The target is a DUF4369 domain-containing protein from Mucilaginibacter.

Target sequence: MKHIKLLAAAFCISAAINTAHAQLINERDYKVITPKSYMNVEGTPYLTDEWQPGDVKLVNGVTSQEKLMLKYNLVDDMLLFKEKGSDNAMSFVVPVQEFTISPAGDDKVLVKHFRAGYKDIEGNTPTSFYQVLSDGKVQLLRKDTKKALETQEIGSASKTTTFIEKTKYYLVVNGKTTQVKNDKKSLLAVLADKQAQLEDYIKTNKVNFKDDAQLGKLVDYYNTL

Starting binder, a 63-residue minibinder: MDVWWAAAFVPKEDEDRKSAKLRDAGIEVKTIPFKNENGPLVALLTPADEEILRRVREILARD

Structure prediction before any mutation:
Amino acid sequence: MKHIKLLAAAFCISAAINTAHAQLINERDYKVITPKSYMNVEGTPYLTDEWQPGDVKLVNGVTSQEKLMLKYNLVDDMLLFKEKGSDNAMSFVVPVQEFTISPAGDDKVLVKHFRAGYKDIEGNTPTSFYQVLSDGKVQLLRKDTKKALETQEIGSASKTTTFIEKTKYYLVVNGKTTQVKNDKKSLLAVLADKQAQLEDYIKTNKVNFKDDAQLGKLVDYYNTL
Amino acid sequence: MDVWWAAAFVPKEDEDRKSAKLRDAGIEVKTIPFKNENGPLVALLTPADEEILRRVREILARD
């Protein structure tokens, strides 16, 4: 009997597979959220008030097959979707790991990339989304949030809803997340090991720290060093 | 706004059978194509209701 042992070895292929899920979310640790309704709205609870084409990846490896129309709710920190040409808004029960949005009808608008599963950020949940401005060994993140404020003036029969916005930035270095400001001093304090190279880059390129694309490119440059 | 949920994802070949199973239980169902590394899927879309979601999970788990 000449070959049976070799066949038995071939069935041991269930070696550990490097997963695509660097930031796995346990489905039992999240709660399905239904979007809030508002009356007499001034402004929007969303990142943009229009549905925008985009793609989605869920934590279980499910991805959109064709472009979906997306809205990101900044009050509830949740993603809505629909098919193009449909009126039915939907949400996911399985957590969204990443999504991208592209504003419709503008071929110069940059794709925005959002990711969940970042840890050690005060007040976040496993499903909190962050915009990825630079991805690499160091990541630069932006978080926009909105808080709904209802008011009713004396003598008015109706309530008005408005939204208070906040923006925060973060650097992720060796898995450690540090809140930063979008300014030179704050970024270089965290990225101090390459301070001379970064200062030269900032001077040469006249980096505007209020421009997210230029912030992203600065951190992209750091990641090449 | 009437919100629906992507309550489950099933292989494309199971779309008709599993949709019928939910509809026979009185659950309104729509489908949208999705995918994973193993091939085409569909999302089973239901009205956004926690009792409906619970029933969907029970029905599909028995399958």

Every structure and outcome here is a computed prediction, not a laboratory measurement.

Does the binder mutation Leu45His tend to improve or spoil predicted binding? It spoils it badly. Leu45, on the binder's third strand, rests against the target's Met90, and histidine keeps that contact while also reaching the target's Phe81. A polar ring may sit poorly against these hydrophobic residues. The starting design remains the running best.

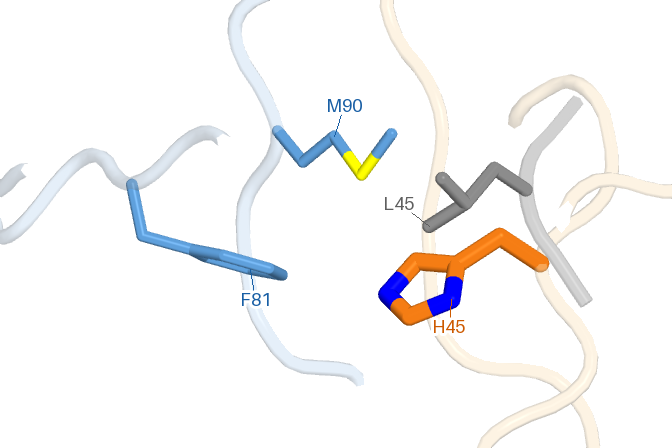
Leu45His beside the target's Phe81 and Met90, with the old side chain gray, the new one orange and target residues blue. Dashes in these pictures mark polar contacts in a single prediction; a bond that most other predictions lack is treated as absent in the text.

What verdict would you give Trp5Tyr with Ile32Ser? Neutral: predicted binding is about flat, and neither is kept. On the binder's first strand, tyrosine covers the target's Val32 and Val93 as tryptophan did, but loses a hydrogen bond to Ser91. On the second strand, serine trades isoleucine's packing against the target's Glu83 and Met90 for a hydrogen bond to Glu83. The binder's Phe34 also gains contact with the target's Phe81, so gains and losses may cancel.

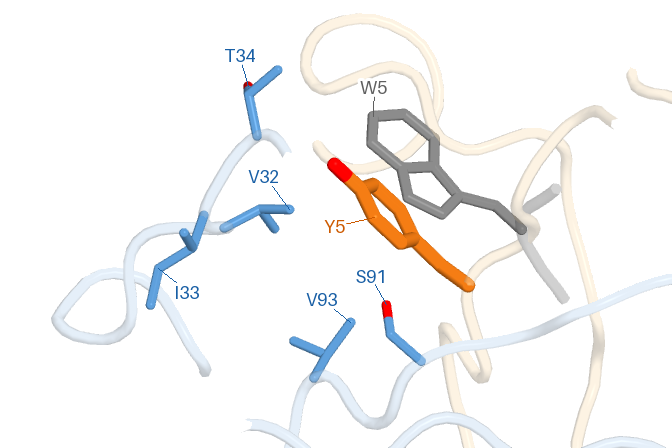
Trp5Tyr with the target's Val32, Ser91 and Val93.

Is the Leu53Met mutant's predicted binding stronger or weaker? Weaker. Leu53, in the binder's second helix, packs against the target's Val93, which methionine only grazes. The binder shifts, and its Ile32 loses the target's Met90. Branched leucine seems to fit here better than a flexible chain.

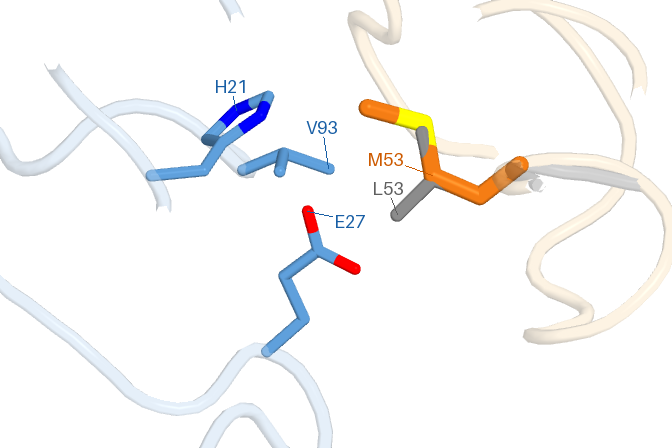
Leu53Met, with the old binder overlaid on the new pose, near the target's Glu27 and Val93.

Is Trp4Glu with Leu45Phe expected to enhance or reduce affinity? It is expected to reduce it sharply, and no reliable bound arrangement emerges. In the running best, Trp4 forms backbone hydrogen bonds with the target's Ala89 and Ser91, and both Trp4 and Leu45 lean on the target's Met90. Placing a charge beside that methionine could hurt, as could crowding it with a new ring, but this mutant cannot separate the two.

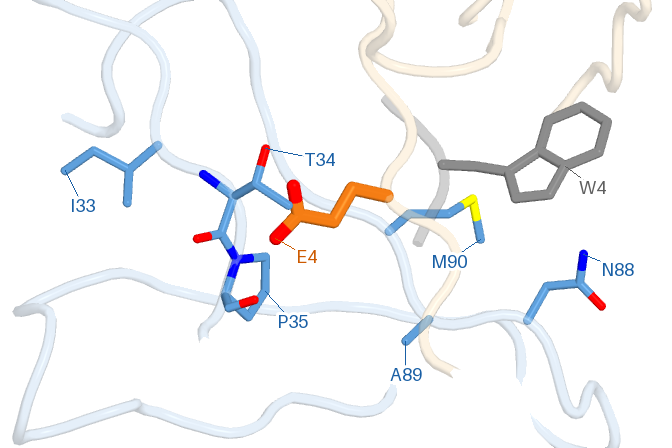
Trp4Glu, laid onto the earlier pose, near the target's Asn88, Ala89 and Met90.

Would Phe34His improve or spoil binding in the model? It spoils it severely, leaving no trustworthy placement for the binder. Phe34, on the second strand, nestles among the target's Val62, Thr63, Ser64, Leu68 and Phe92. That largely hydrophobic pocket probably offers a poor home to histidine's polar nitrogens.

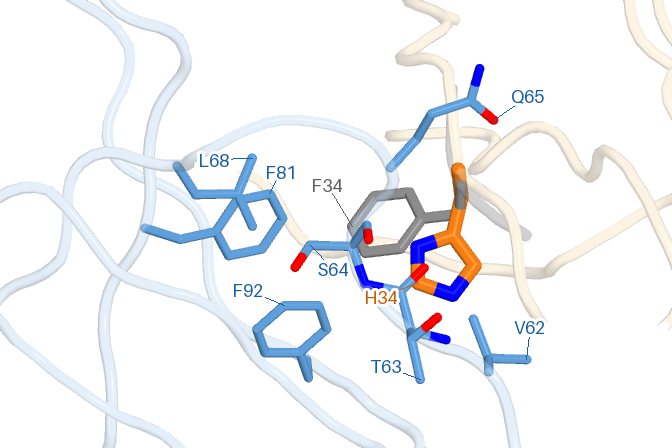
Phe34His, laid onto the earlier pose, among the target's Val62, Leu68 and Phe92.

How would you judge Met1His? Unfavourable: predicted binding goes down. Met1, at the binder's tip, only brushes the target's Leu80 and Ala89. Histidine holds no lasting contact, and the binder moves. Even that light hydrophobic touch may be useful.

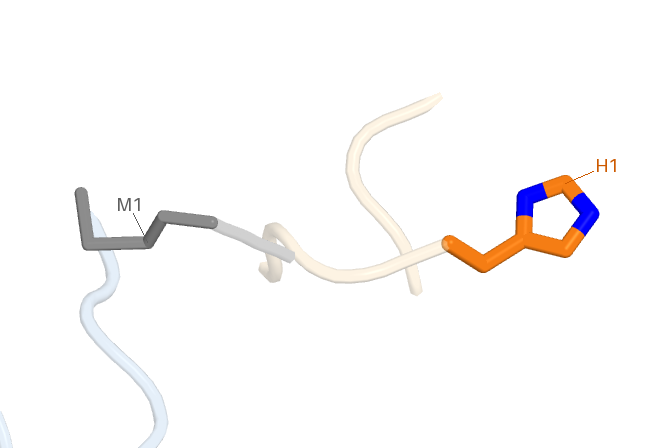
Met1His, with the old binder overlaid on the new pose and no target residue near enough to draw.

Which word fits the modelled binding of Leu53Trp, stronger or weaker? Weaker, by a wide margin. Tryptophan keeps leucine's contact with the target's Val93 and extends to Ile25 and Glu27, but the binder changes position. The large ring may win its extra contacts at the expense of the overall fit.

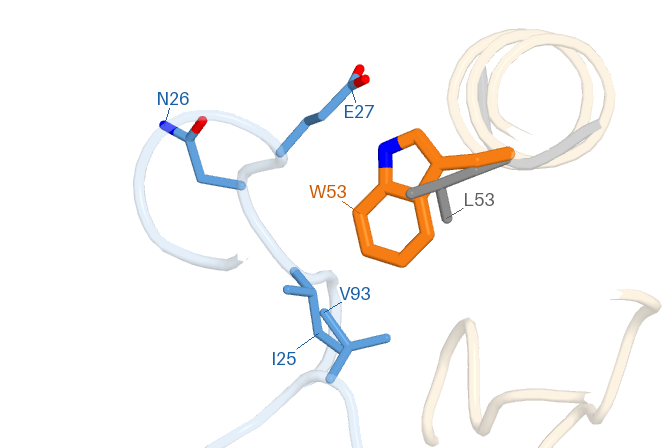
Leu53Trp, with the old binder overlaid on the new pose, near the target's Ile25, Glu27 and Val93.

Should we expect Leu45Met to raise or lower affinity? It is expected to lower it. Like histidine, methionine adds the target's Phe81 to the existing Met90 contact, and here the pose shifts. Since methionine is hydrophobic, polarity cannot be the whole problem at this position. A side chain that reaches farther than leucine may simply lack room.

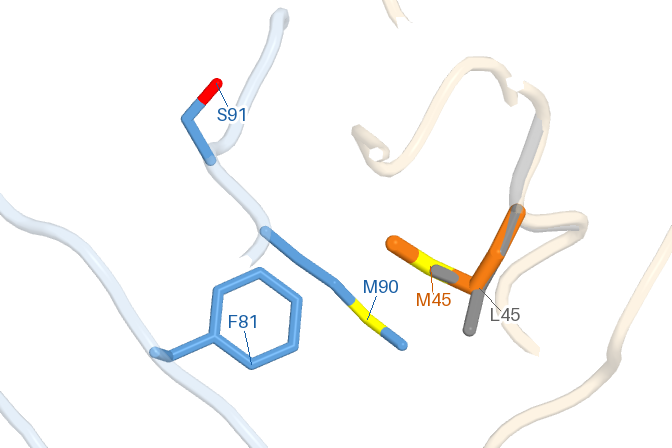
Leu45Met, with the old binder overlaid on the new pose, beside the target's Phe81 and Met90.

Does Met1Val with Leu45Tyr tend to help or harm predicted binding? It harms it greatly. Valine gives up the light contacts with the target's Leu80 and Ala89 and just skims Asp87, while tyrosine presses on Phe81 as well as Met90. The binder moves, and its Ala6 loses a backbone hydrogen bond to the target's Ser91. Crowding at position 45 could be prying the strands apart, though valine may share the blame.

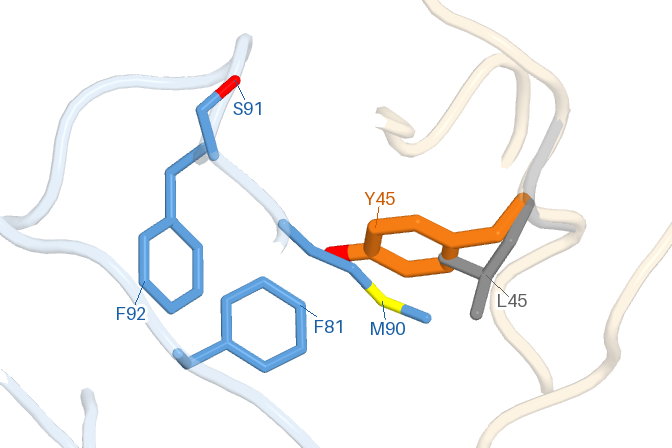
Leu45Tyr, with the old binder overlaid on the new pose, near the target's Phe81, Met90 and Ser91.

What is your verdict on Trp4Phe? Unfavourable: modelled binding falls. Phenylalanine still lies against the target's Met90, but the pose changes and this position's backbone hydrogen bonds to the target's Ala89 and Ser91 disappear. The larger tryptophan ring may hold the strand where its backbone can pair with the target.

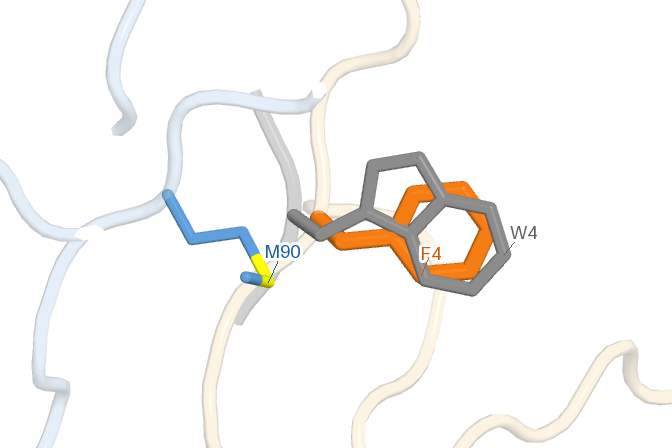
Trp4Phe, with the old binder overlaid on the new pose, beside the target's Met90.

Is predicted binding stronger or weaker for Lys35Glu with Glu50Arg? Much weaker. On the second strand, Glu35 preserves lysine's backbone hydrogen bond to the target's Thr63 and its packing against Gln65. In the second helix, Arg50 loses glutamate's faint contact with the target's Val32. The binder shifts, and its Ile32 parts from the target's Met90. These changes hardly explain so large a drop, and neither charge reversal can be singled out.

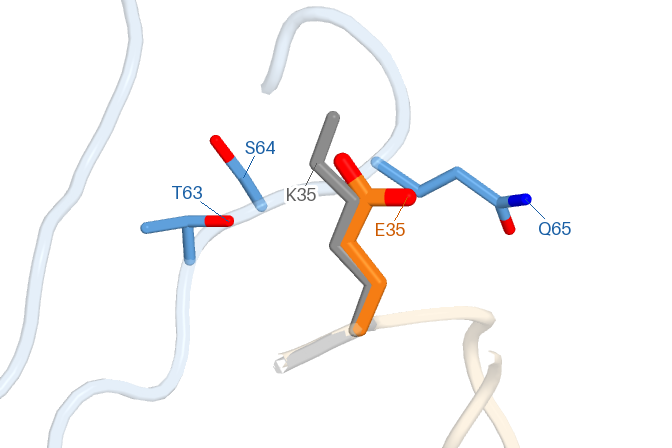
Lys35Glu, with the old binder overlaid on the new pose, beside the target's Thr63, Ser64 and Gln65.

Is Ile32Val expected to be affinity-enhancing or affinity-reducing? The prediction is that it reduces affinity. Isoleucine spans the target's Glu83 and Met90, whereas valine, one carbon shorter, touches only Glu83, and the binder shifts. Losing Met90 probably matters. The earlier serine lost it too, but came with a new hydrogen bond and a second mutation, either of which might have compensated.

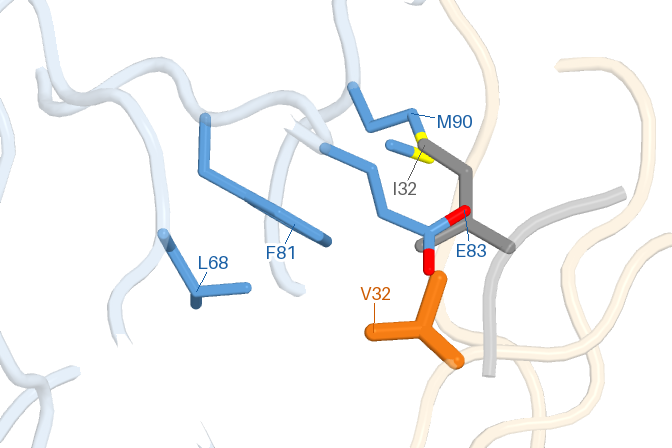
Ile32Val with the target's Phe81, Glu83 and Met90.

Would you expect Phe34Tyr to improve or spoil binding? It is predicted to spoil it drastically, with no dependable pose. Tyrosine adds just a hydroxyl to the ring that sits against the target's Val62, Leu68 and Phe92. Taken with histidine, this suggests a snug pocket that does not welcome polar atoms.

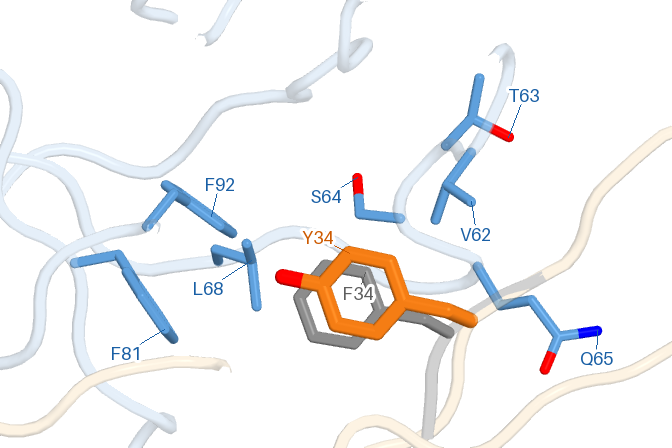
Phe34Tyr among the target's Val62, Leu68, Phe81 and Phe92.

How would you rate Trp5Gln with Arg57Gln? Favourable: predicted binding goes up, and this mutant becomes the running best. Trp5 packed against the target's Val32 and Val93 and hydrogen-bonded to Ser91, while Gln5 touches all three only lightly. In the second helix, Gln57 drops arginine's marginal contact with the target's Val93. Shedding bulk or charge may let the binder settle into its shifted pose, but the contacts do not explain the gain, and neither mutation can claim it alone.

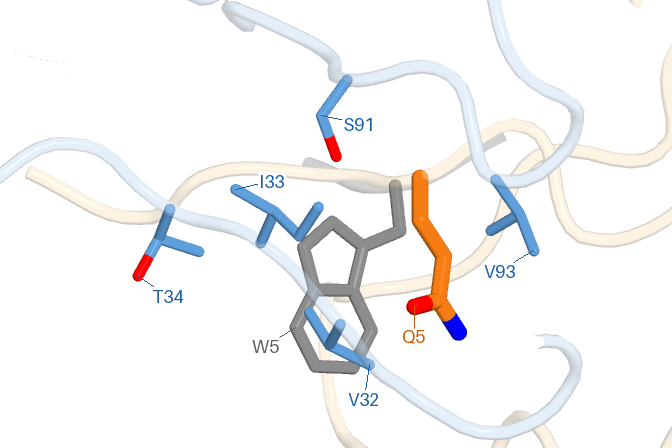
Trp5Gln with the target's Val32, Ser91 and Val93.

Does Val3Leu make modelled binding stronger or weaker? Stronger, so it joins the two glutamines in the running best. Val3, in the loop before the first strand, packs against the target's Thr34 and Met90, and leucine keeps both while adding Ala89. The pose adjusts, and the binder's Gln5 now rests on the target's Val93. The longer hydrophobic side chain seems to fill available space.

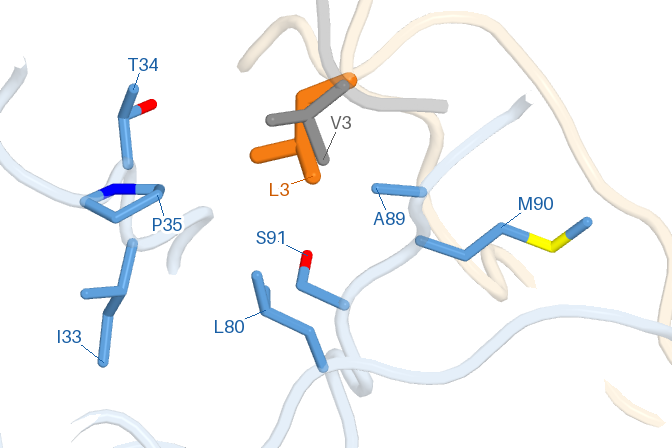
Val3Leu with the target's Thr34, Ala89 and Met90.

Is Glu50Asp expected to enhance or reduce affinity? It is expected to do neither, and is not kept. Glu50 by now packs against the target's Val32. Aspartate retains that contact and the negative charge, and adds a hydrogen bond to the same residue's backbone. That bond may do little more than replace one with water.

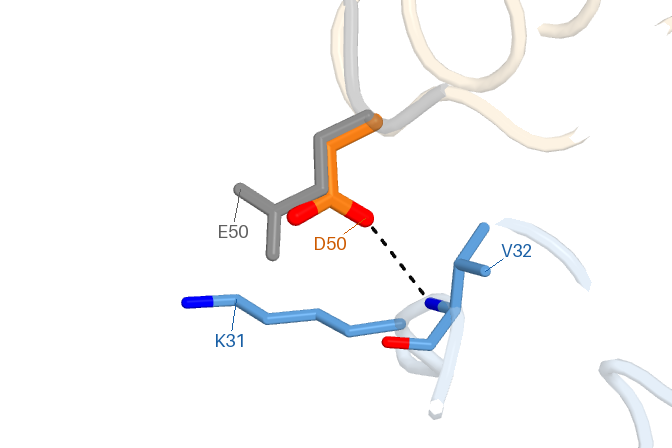
Glu50Asp beside the target's Lys31 and Val32.

Does Leu45Ala tend to improve or spoil predicted binding? It improves it, and is carried into the running best. Alanine still touches the target's Met90, and the backbone of the binder's Trp4 gains a further hydrogen bond to the target's Ser91. A small side chain may let the strands draw together, which would also fit the losses seen in every mutant with a longer or bulkier residue here.

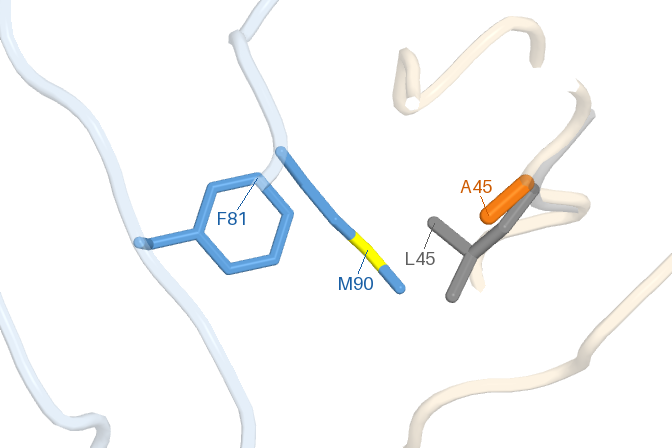
Leu45Ala beside the target's Phe81 and Met90.

What verdict would you give Ser19Ala? Neutral: predicted binding is essentially unchanged, and serine stays. This position lies in the binder's first helix, where neither side chain makes a steady contact with the target.

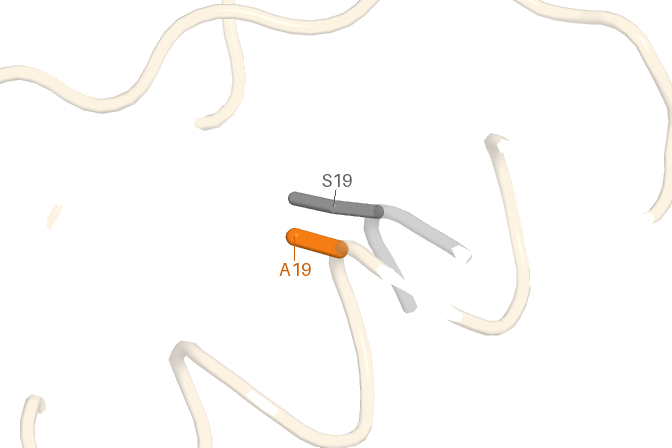
Ser19Ala, with no target residue near enough to draw.

The best design overall carries Val3Leu, Trp5Gln, Leu45Ala and Arg57Gln. It is predicted to bind far better than the starting binder, with a confidently modelled interface.

Final sequence: MDLWQAAAFVPKEDEDRKSAKLRDAGIEVKTIPFKNENGPLVALATPADEEILRRVQEILARD

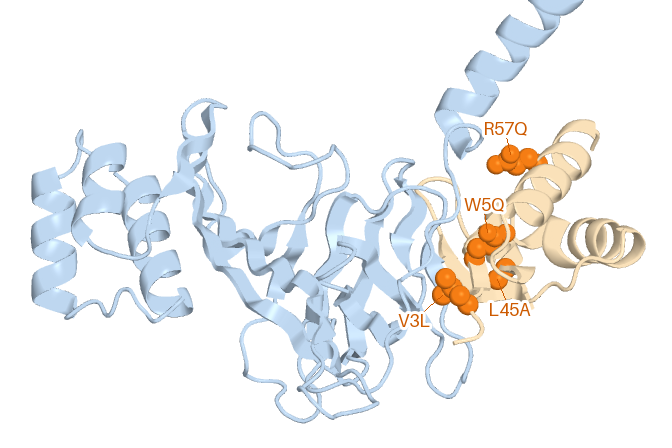
The final complex, with the target pale blue, the binder pale orange and the side chains that differ from the start as orange spheres.

For this target, the predictions favor a binder that pairs backbone to backbone at two places: binder residues 4 and 6 with the target's Ala89 and Ser91, and binder residue 35 with the target's Thr63. They favor phenylalanine at binder position 34, against the target's Val62, Leu68 and Phe92. The binder's Phe9 and Leu41 add hydrophobic cover nearby, though neither was varied.

Around the target's Met90, the favored set is leucine at binder position 3, tryptophan at 4, isoleucine at 32 and a small alanine at 45. Leucine at 53 suits the target's Val93, and methionine is preferred at the binder's tip. Position 5 does not need a ring, and glutamine there does well alongside glutamine at 57.

The predictions argue against polar rings at 34, anything longer or bulkier than leucine at 45, a smaller ring at 4, methionine or tryptophan at 53, and reversing the charges at 35 and 50 together. Added contacts alone are a poor guide, since they can come with a worse fit across the rest of the interface.